# Side-chain requirements for a minibinder against a Nocardiopsis RloB family protein

The target is an RloB family protein from Nocardiopsis, or possibly one domain of it.

Target sequence: MVATAARGMGQAYNRVWAVFDTDGADVRDLVARARREGIEPVPSTPTFETWLILHLDDHRAPLLSGAKAEKRLKALLPRWTKGATDFADFAEGLDRARTRAEKLPEGCDPCTSVHLLIRAVLRAG

Its site combines a largely hydrophobic helical surface with an exposed β-strand. A 73-residue minibinder lays its first helix across the former and pairs its first strand with the latter.

Starting binder: MSSSSSEEERLEAARALQKILFKFYQKSDKVKALILILSEGGEAAPYRRFAEKAIEYFEFQSGDIRIEAYLIR

All structures and binding effects described here are computed, and none is measured. Each step introduces mutations into the template, meaning the best design so far, and is judged against it. Mutations always refer to the binder.

## 1. A13E/E43P/F58R

Binder Ala13 grazes target Val121, Glu43 has no stable contact, and Phe58 packs against target Ala18, Phe20, Leu30 and Ala34.

The variant is flagged for a predicted loss of affinity and is set aside. The pose shifts, Pro43 brushes the target, and neither Glu13 nor Arg58 finds a lasting partner. Replacing an aromatic ring with a charge beside a hydrophobic patch is a plausible cause, though it is not tested alone.

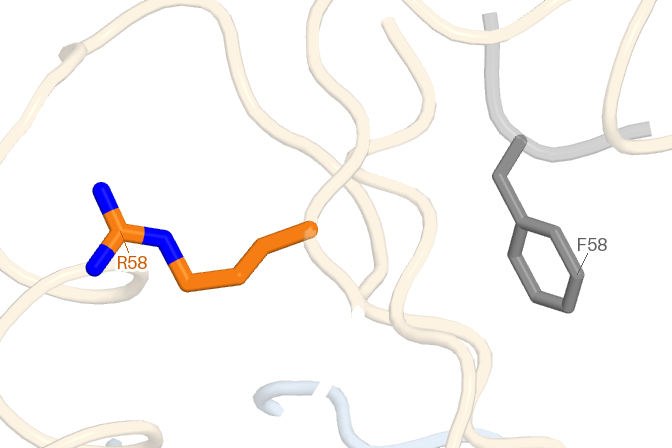
F58R, with the old binder overlaid on the new pose, the old side chain gray and the new one orange; target residues, blue in these close-ups, are too distant to appear here. Throughout, dashed lines are the polar contacts of just the one model drawn; the description keeps to bonds found in a majority of the models.

## 2. R10H/A69F

Binder Arg10 rests on target Leu122, while Ala69 makes no steady contact.

The pair is predicted to reduce affinity and is dropped. His10 keeps the packing and hydrogen-bonds to the backbone of target Leu122 and Ala124, and Phe69 stays off the interface. These contacts do not explain the decline.

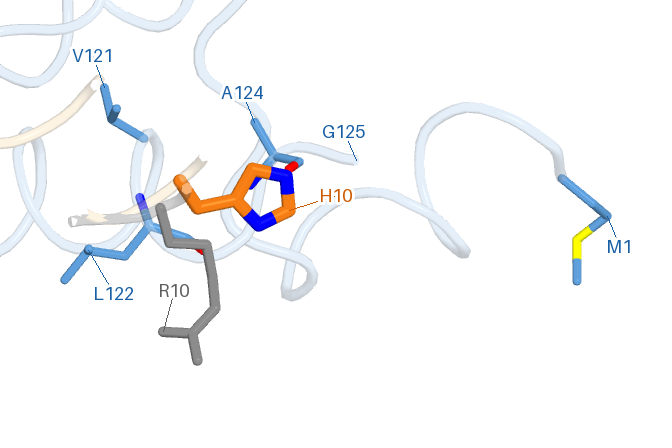
R10H beside target Val121, Leu122 and Ala124.

## 3. E9K/F50M/F60K

Binder Glu9 has no steady partner, Phe50 packs against target Val16 and Ile39, and Phe60 skims Val19 and Phe20.

The variant ties with the template on predicted affinity and is not adopted. Met50 still covers target Val16, while neither lysine engages. A flexible nonpolar side chain apparently suffices at position 50.

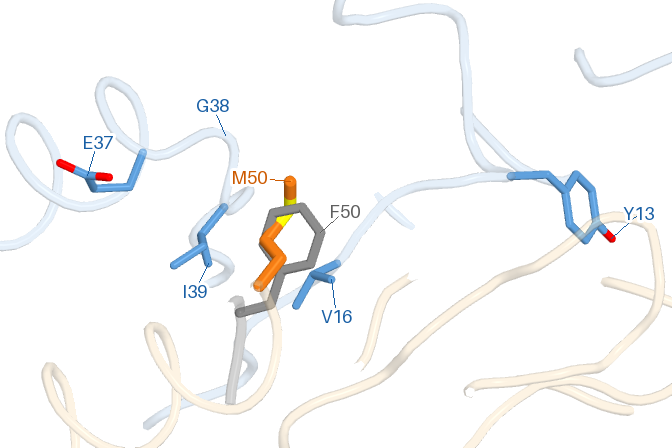
F50M near target Val16, Gly38 and Ile39.

## 4. A14K/L38F/R66Q

Binder Ala14 sits against target Leu122 and Leu38 against target Tyr13; Arg66 has no lasting contact.

This variant is expected to bind worse and is discarded. Lys14 forms a salt bridge with target Asp95, but also lies among Leu94, Ile118 and Leu122 and near the like charge of Arg98. Phe38 makes only glancing contact and Gln66 none that persists. The lysine's unfavorable surroundings may outweigh its salt bridge.

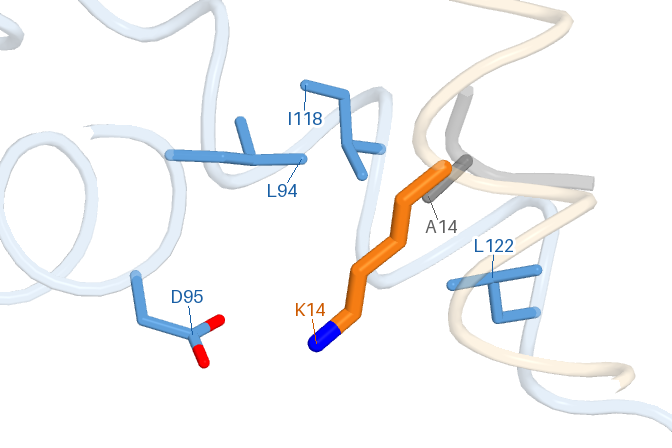
A14K among target Leu94, Asp95, Ile118 and Leu122.

## 5. D29R/A45I

Binder Asp29 hydrogen-bonds through its backbone to target Lys82, and the loop residue Ala45 has no steady contact.

The result is a large predicted improvement in binding, and this variant becomes the template. Arg29 keeps the hydrogen bond and adds packing on target Lys82, while Ile45 covers target Asn14, Arg15 and Val16. In the shifted pose, binder Ile35 and Ile37 reach target Leu117 and Val121, respectively. Added nonpolar burial around the strand probably helps, although the two mutations cannot be credited separately.

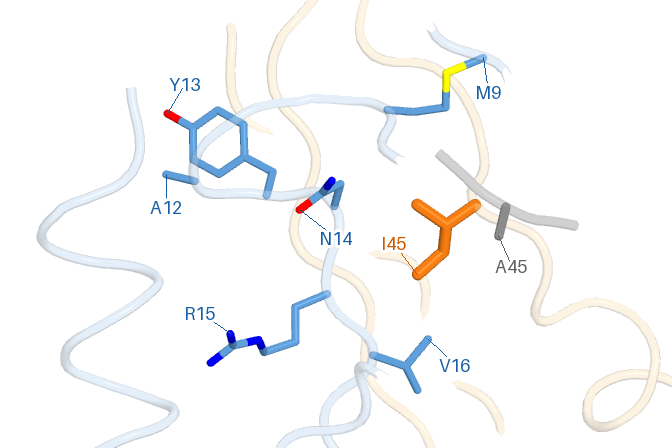
A45I against target Asn14, Arg15 and Val16.

## 6. Y25Q/I37M/L38M

Binder Tyr25 packs among target Phe48, Glu49, Leu52, Trp80 and Thr85 and hydrogen-bonds to Glu49. Binder Ile37 covers target Trp17 and Val121, and Leu38 grazes target Tyr13.

The variant is predicted to underperform the template by a wide margin and is rejected. Gln25 gives up target Trp80 but adds hydrogen bonds to Lys82 and Thr85. Both methionines make only light contact, and the pose moves. Lost packing along the binder strand is a likely contributor.

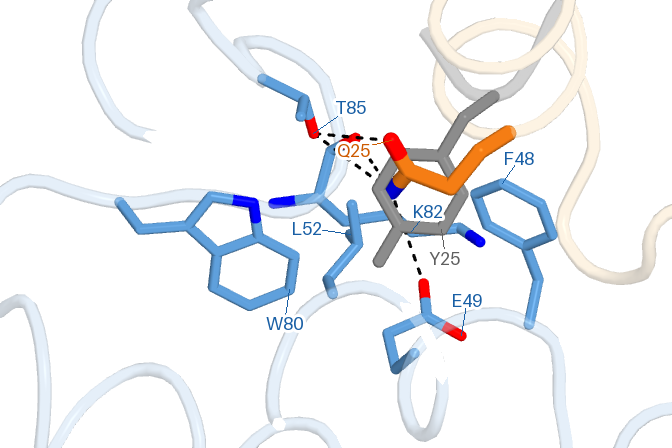
Y25Q amid target Phe48, Glu49, Leu52, Trp80, Lys82 and Thr85.

## 7. F22L/R29K/D64N

Binder Phe22 packs against target Leu52, Thr85, Phe87 and Phe90. Arg29 engages target Lys82, and Asp64 has no stable partner.

The calculation suggests little effect on affinity, so the template stands. Leu22 retains only target Phe87, Lys29 brushes Lys82, and Asn64 stays free. New hydrogen bonds from binder Gln18 to target Trp51, and from the Tyr25 backbone to target Lys82, may offset the lost packing.

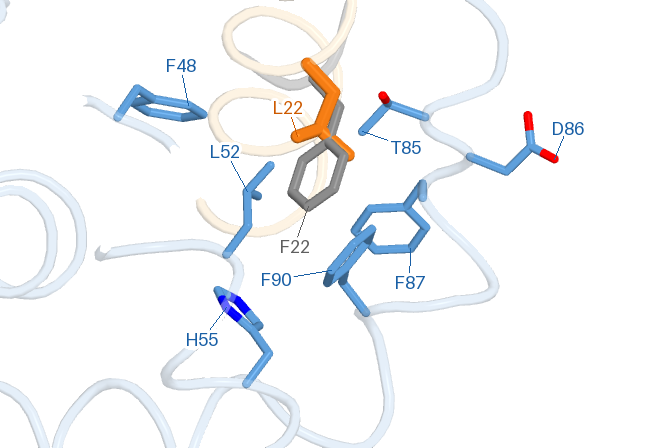
F22L facing target Leu52, Thr85, Phe87 and Phe90.

## 8. L11Y/K32E/I37F

Binder Leu11 lies on target Leu122, Lys32 skims target Val19, and Ile37 covers target Trp17 and Val121.

The combination is modelled as affinity-reducing and is not kept. Tyr11 preserves its contact and Glu32 remains marginal, but Phe37 packs on target Val16 instead, and binder Ile35 loses target Leu117. The larger ring may fit poorly between the target's strand and helix.

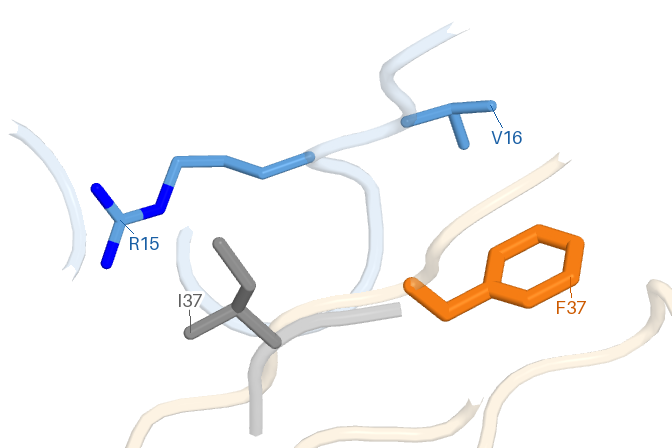
I37F near target Arg15 and Val16, with the old binder overlaid on the new pose.

## 9. L17F/Q26H/E43K

Binder Leu17 packs on target Leu117 and Ile118, Gln26 packs on target Thr85 and hydrogen-bonds to its backbone, and Glu43 has no steady contact.

Against the template, this variant loses heavily on predicted affinity and is abandoned. Phe17 extends to target Val121, His26 gains packing but forfeits the hydrogen bond, and Lys43 grazes target Ala12. The pose shifts and binder Tyr25 parts from target Glu49, suggesting that the new rings displace the helix.

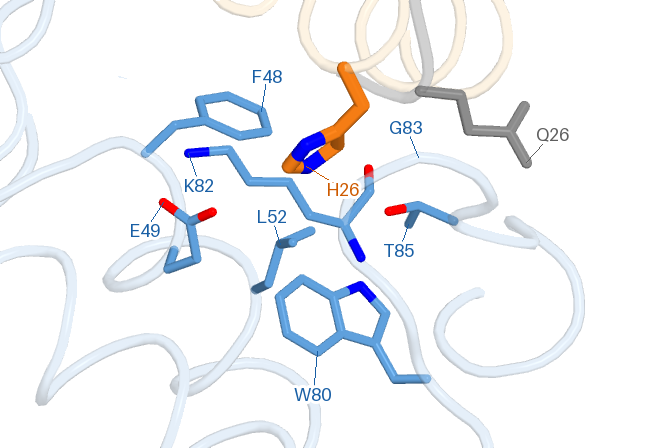
Q26H beside target Leu52, Lys82 and Thr85.

## 10. F22L/Q26K/R29K

Binder Phe22 occupies the target patch around Phe87, while Gln26 and Arg29 contact target Thr85 and Lys82, respectively.

The variant is predicted to bind about as well, leaving the template unchanged. Leu22 packs on target Leu52 and Phe87, Lys26 keeps the hydrogen bond to the Thr85 backbone, and Lys29 makes slight contact. As in step 7, the phenylalanine ring and the arginine appear replaceable.

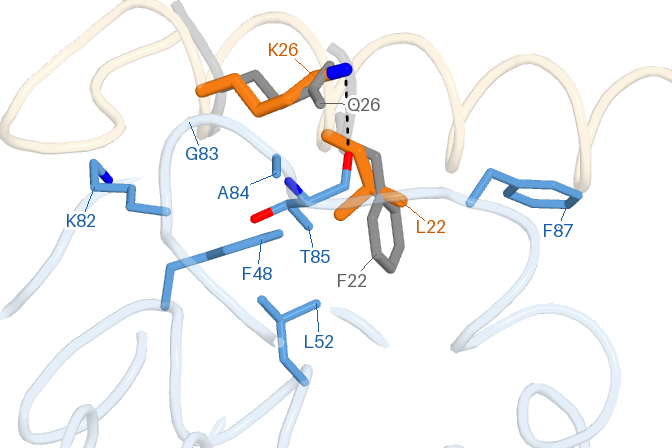
F22L and Q26K near target Leu52, Gly83, Thr85 and Phe87.

## 11. L11I/L21Y

Binder Leu11 packs on target Leu122, and Leu21 lightly touches target Phe48, Val114 and Leu117.

A large loss of affinity is predicted, and the pair is discarded. Ile11 loosens its contact, while Tyr21 packs on target Phe48. The pose changes, altering the strand pairing and separating binder Leu17 from target Ile118. Tyrosine may be too bulky or too polar for this hydrophobic recess.

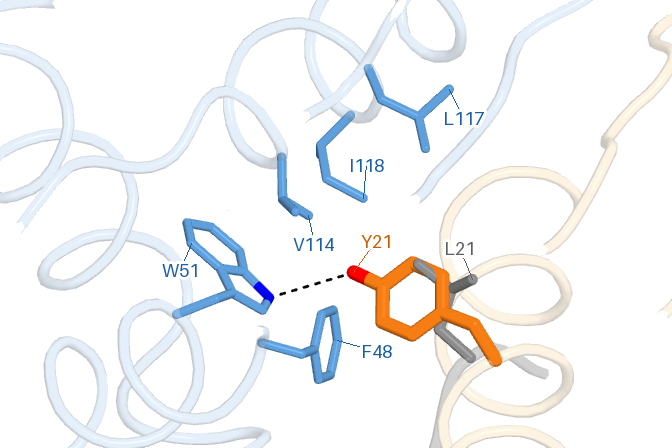
L21Y beside target Phe48, Val114 and Leu117.

## 12. I35M/I45Q

Binder Ile35 pairs through its backbone with target Trp17 and packs on Leu117. Binder Ile45 covers target Asn14, Arg15 and Val16.

The mutations are computed to reduce affinity sharply and are not retained. In a shifted pose, Met35 loses the pairing and turns to target Val16 and Ala18, while Gln45 has no steady contact. Together with step 5, this suggests that β-branched hydrophobic residues help seat this edge of the binder.

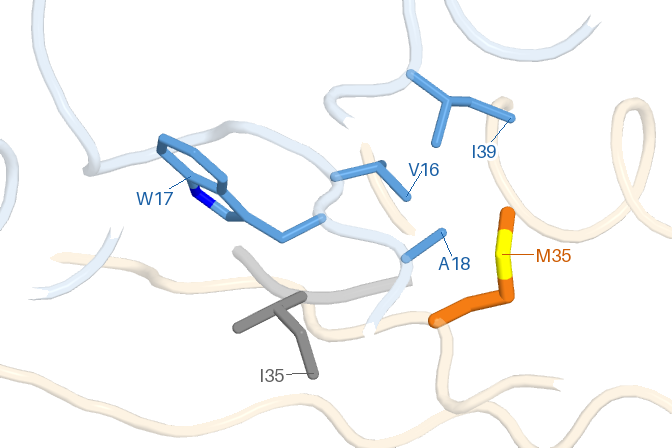
I35M near target Val16, Trp17 and Ala18, with the old binder overlaid on the new pose.

## 13. L17M/A44K

Binder Leu17 rests on target Leu117 and Ile118, and Ala44 has no stable contact.

Predicted affinity is level with that of the template, which stays. Met17 only brushes target Ile118 and Val121, and Lys44 grazes Tyr13. The pose adjusts so that binder Leu21 packs on target Val19 and Phe48, perhaps compensating for looser contact elsewhere.

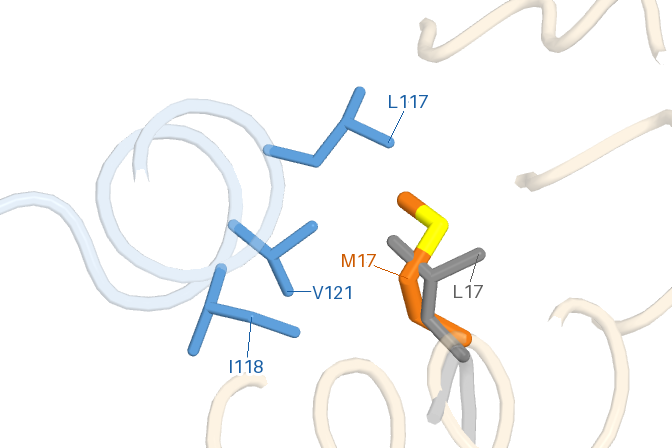
L17M beside target Leu117, Ile118 and Val121.

## 14. Q18H/Y25Q/L38Y

Binder Gln18 hydrogen-bonds to target His55 and packs on Phe87 and Leu94. Binder Tyr25 lies between target Phe48 and Trp80, and Leu38 skims target Tyr13.

The variant is expected to bind comparably and is not taken forward. His18 hydrogen-bonds to target Trp51 and His55, Gln25 repeats its polar contacts from step 6, and Tyr38 packs on target Asn14. Y25Q can thus be tolerated, which points to the methionines in step 6, unless its partners here mask a cost.

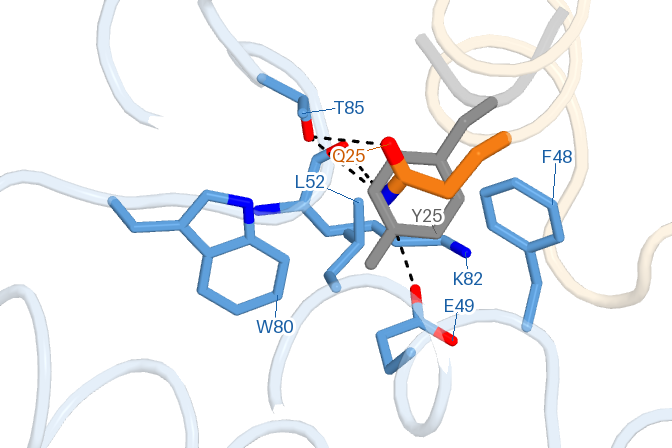
Y25Q with target Phe48, Glu49, Leu52, Lys82 and Thr85.

## 15. L11Y/F22I/I37P

Binder Leu11 contacts target Leu122, Phe22 spans the target patch from Leu52 to Phe90, and Ile37 covers target Trp17 and Val121.

These mutations bring a predicted decline in binding and are dropped. Tyr11 and Pro37 keep their predecessors' partners, while Ile22 holds only target Thr85 and Phe87. Leucine also shed contacts at position 22 without a net penalty, so contacts explain little. Proline may strain the strand, or L11Y, shared with step 8, may be responsible.

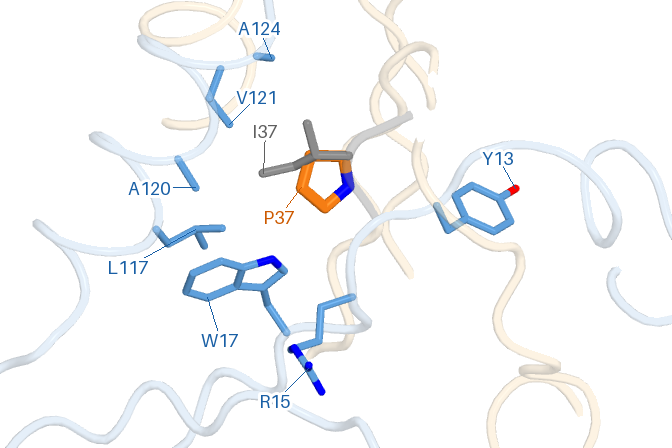
I37P beside target Trp17 and Val121.

## 16. Q18H/K19E/E40V

Binder Gln18 hydrogen-bonds to target His55, Lys19 packs on target Phe87, and Glu40 has no steady contact.

The variant is predicted to outperform the template and replaces it. His18 keeps the hydrogen bond and packs on target Phe87, Ala91 and Leu94, while Glu19 still rests on Phe87. In a shifted pose, Val40 packs on target Tyr13 and pairs with its backbone. Valine favors β-structure, so extended pairing is a plausible source of the gain, though no variant isolates it.

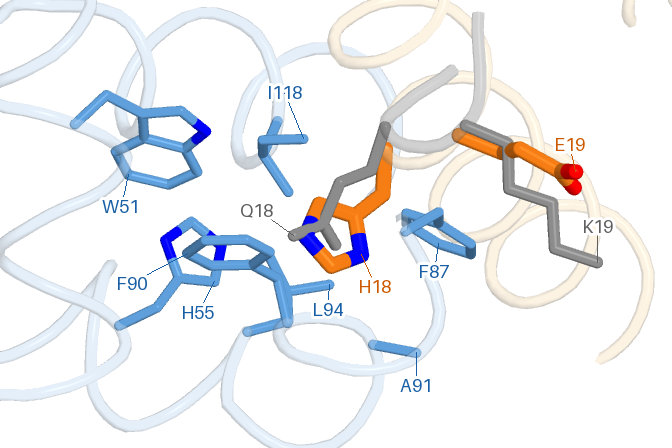
Q18H and K19E near target His55, Phe87, Ala91 and Leu94.

## The resulting design

The best design carries Q18H/K19E/D29R/E40V/A45I. Its interface is confidently modelled, and its predicted binding is far better than that of the starting binder.

Final binder: MSSSSSEEERLEAARALHEILFKFYQKSRKVKALILILSVGGEAIPYRRFAEKAIEYFEFQSGDIRIEAYLIR

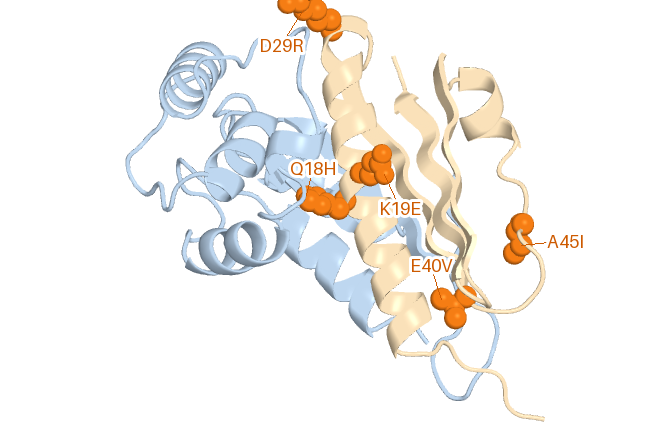
The final complex, with the target pale blue, the binder pale orange and the side chains that differ from the start as orange spheres.

## What the target favors

The predictions favor a continuous strand pairing, in which binder Leu34, Leu36, Leu38 and Val40 bond through their backbones to target Val19, Trp17, Arg15 and Tyr13, respectively. Hydrophobic side chains suit this edge, particularly isoleucine at binder positions 35, 37 and 45 and valine at 40. Every variant replacing one of these isoleucines fares worse, although always alongside other mutations.

On the binder helix, the models favor arginine at 10 and alanine at 14 against target Leu122, and moderately sized nonpolar residues at 17 and 21 against target Leu117, Ile118 and Phe48. Position 22 takes phenylalanine or leucine against target Phe87. Hydrogen-bonding side chains suit the remaining anchors: histidine or glutamine at 18 for target His55, tyrosine or possibly glutamine at 25 for Glu49, and glutamine or lysine at 26 for the Thr85 backbone.

Since mutations are tested in groups, the cautions are provisional. The predictions discourage aromatic rings at binder positions 11, 17, 21 and 26, lysine at 14, arginine at 58, glutamine at 45 and proline within the pairing strand. New local contacts are a poor guide when they come at the expense of how the helix and strand sit together on the target.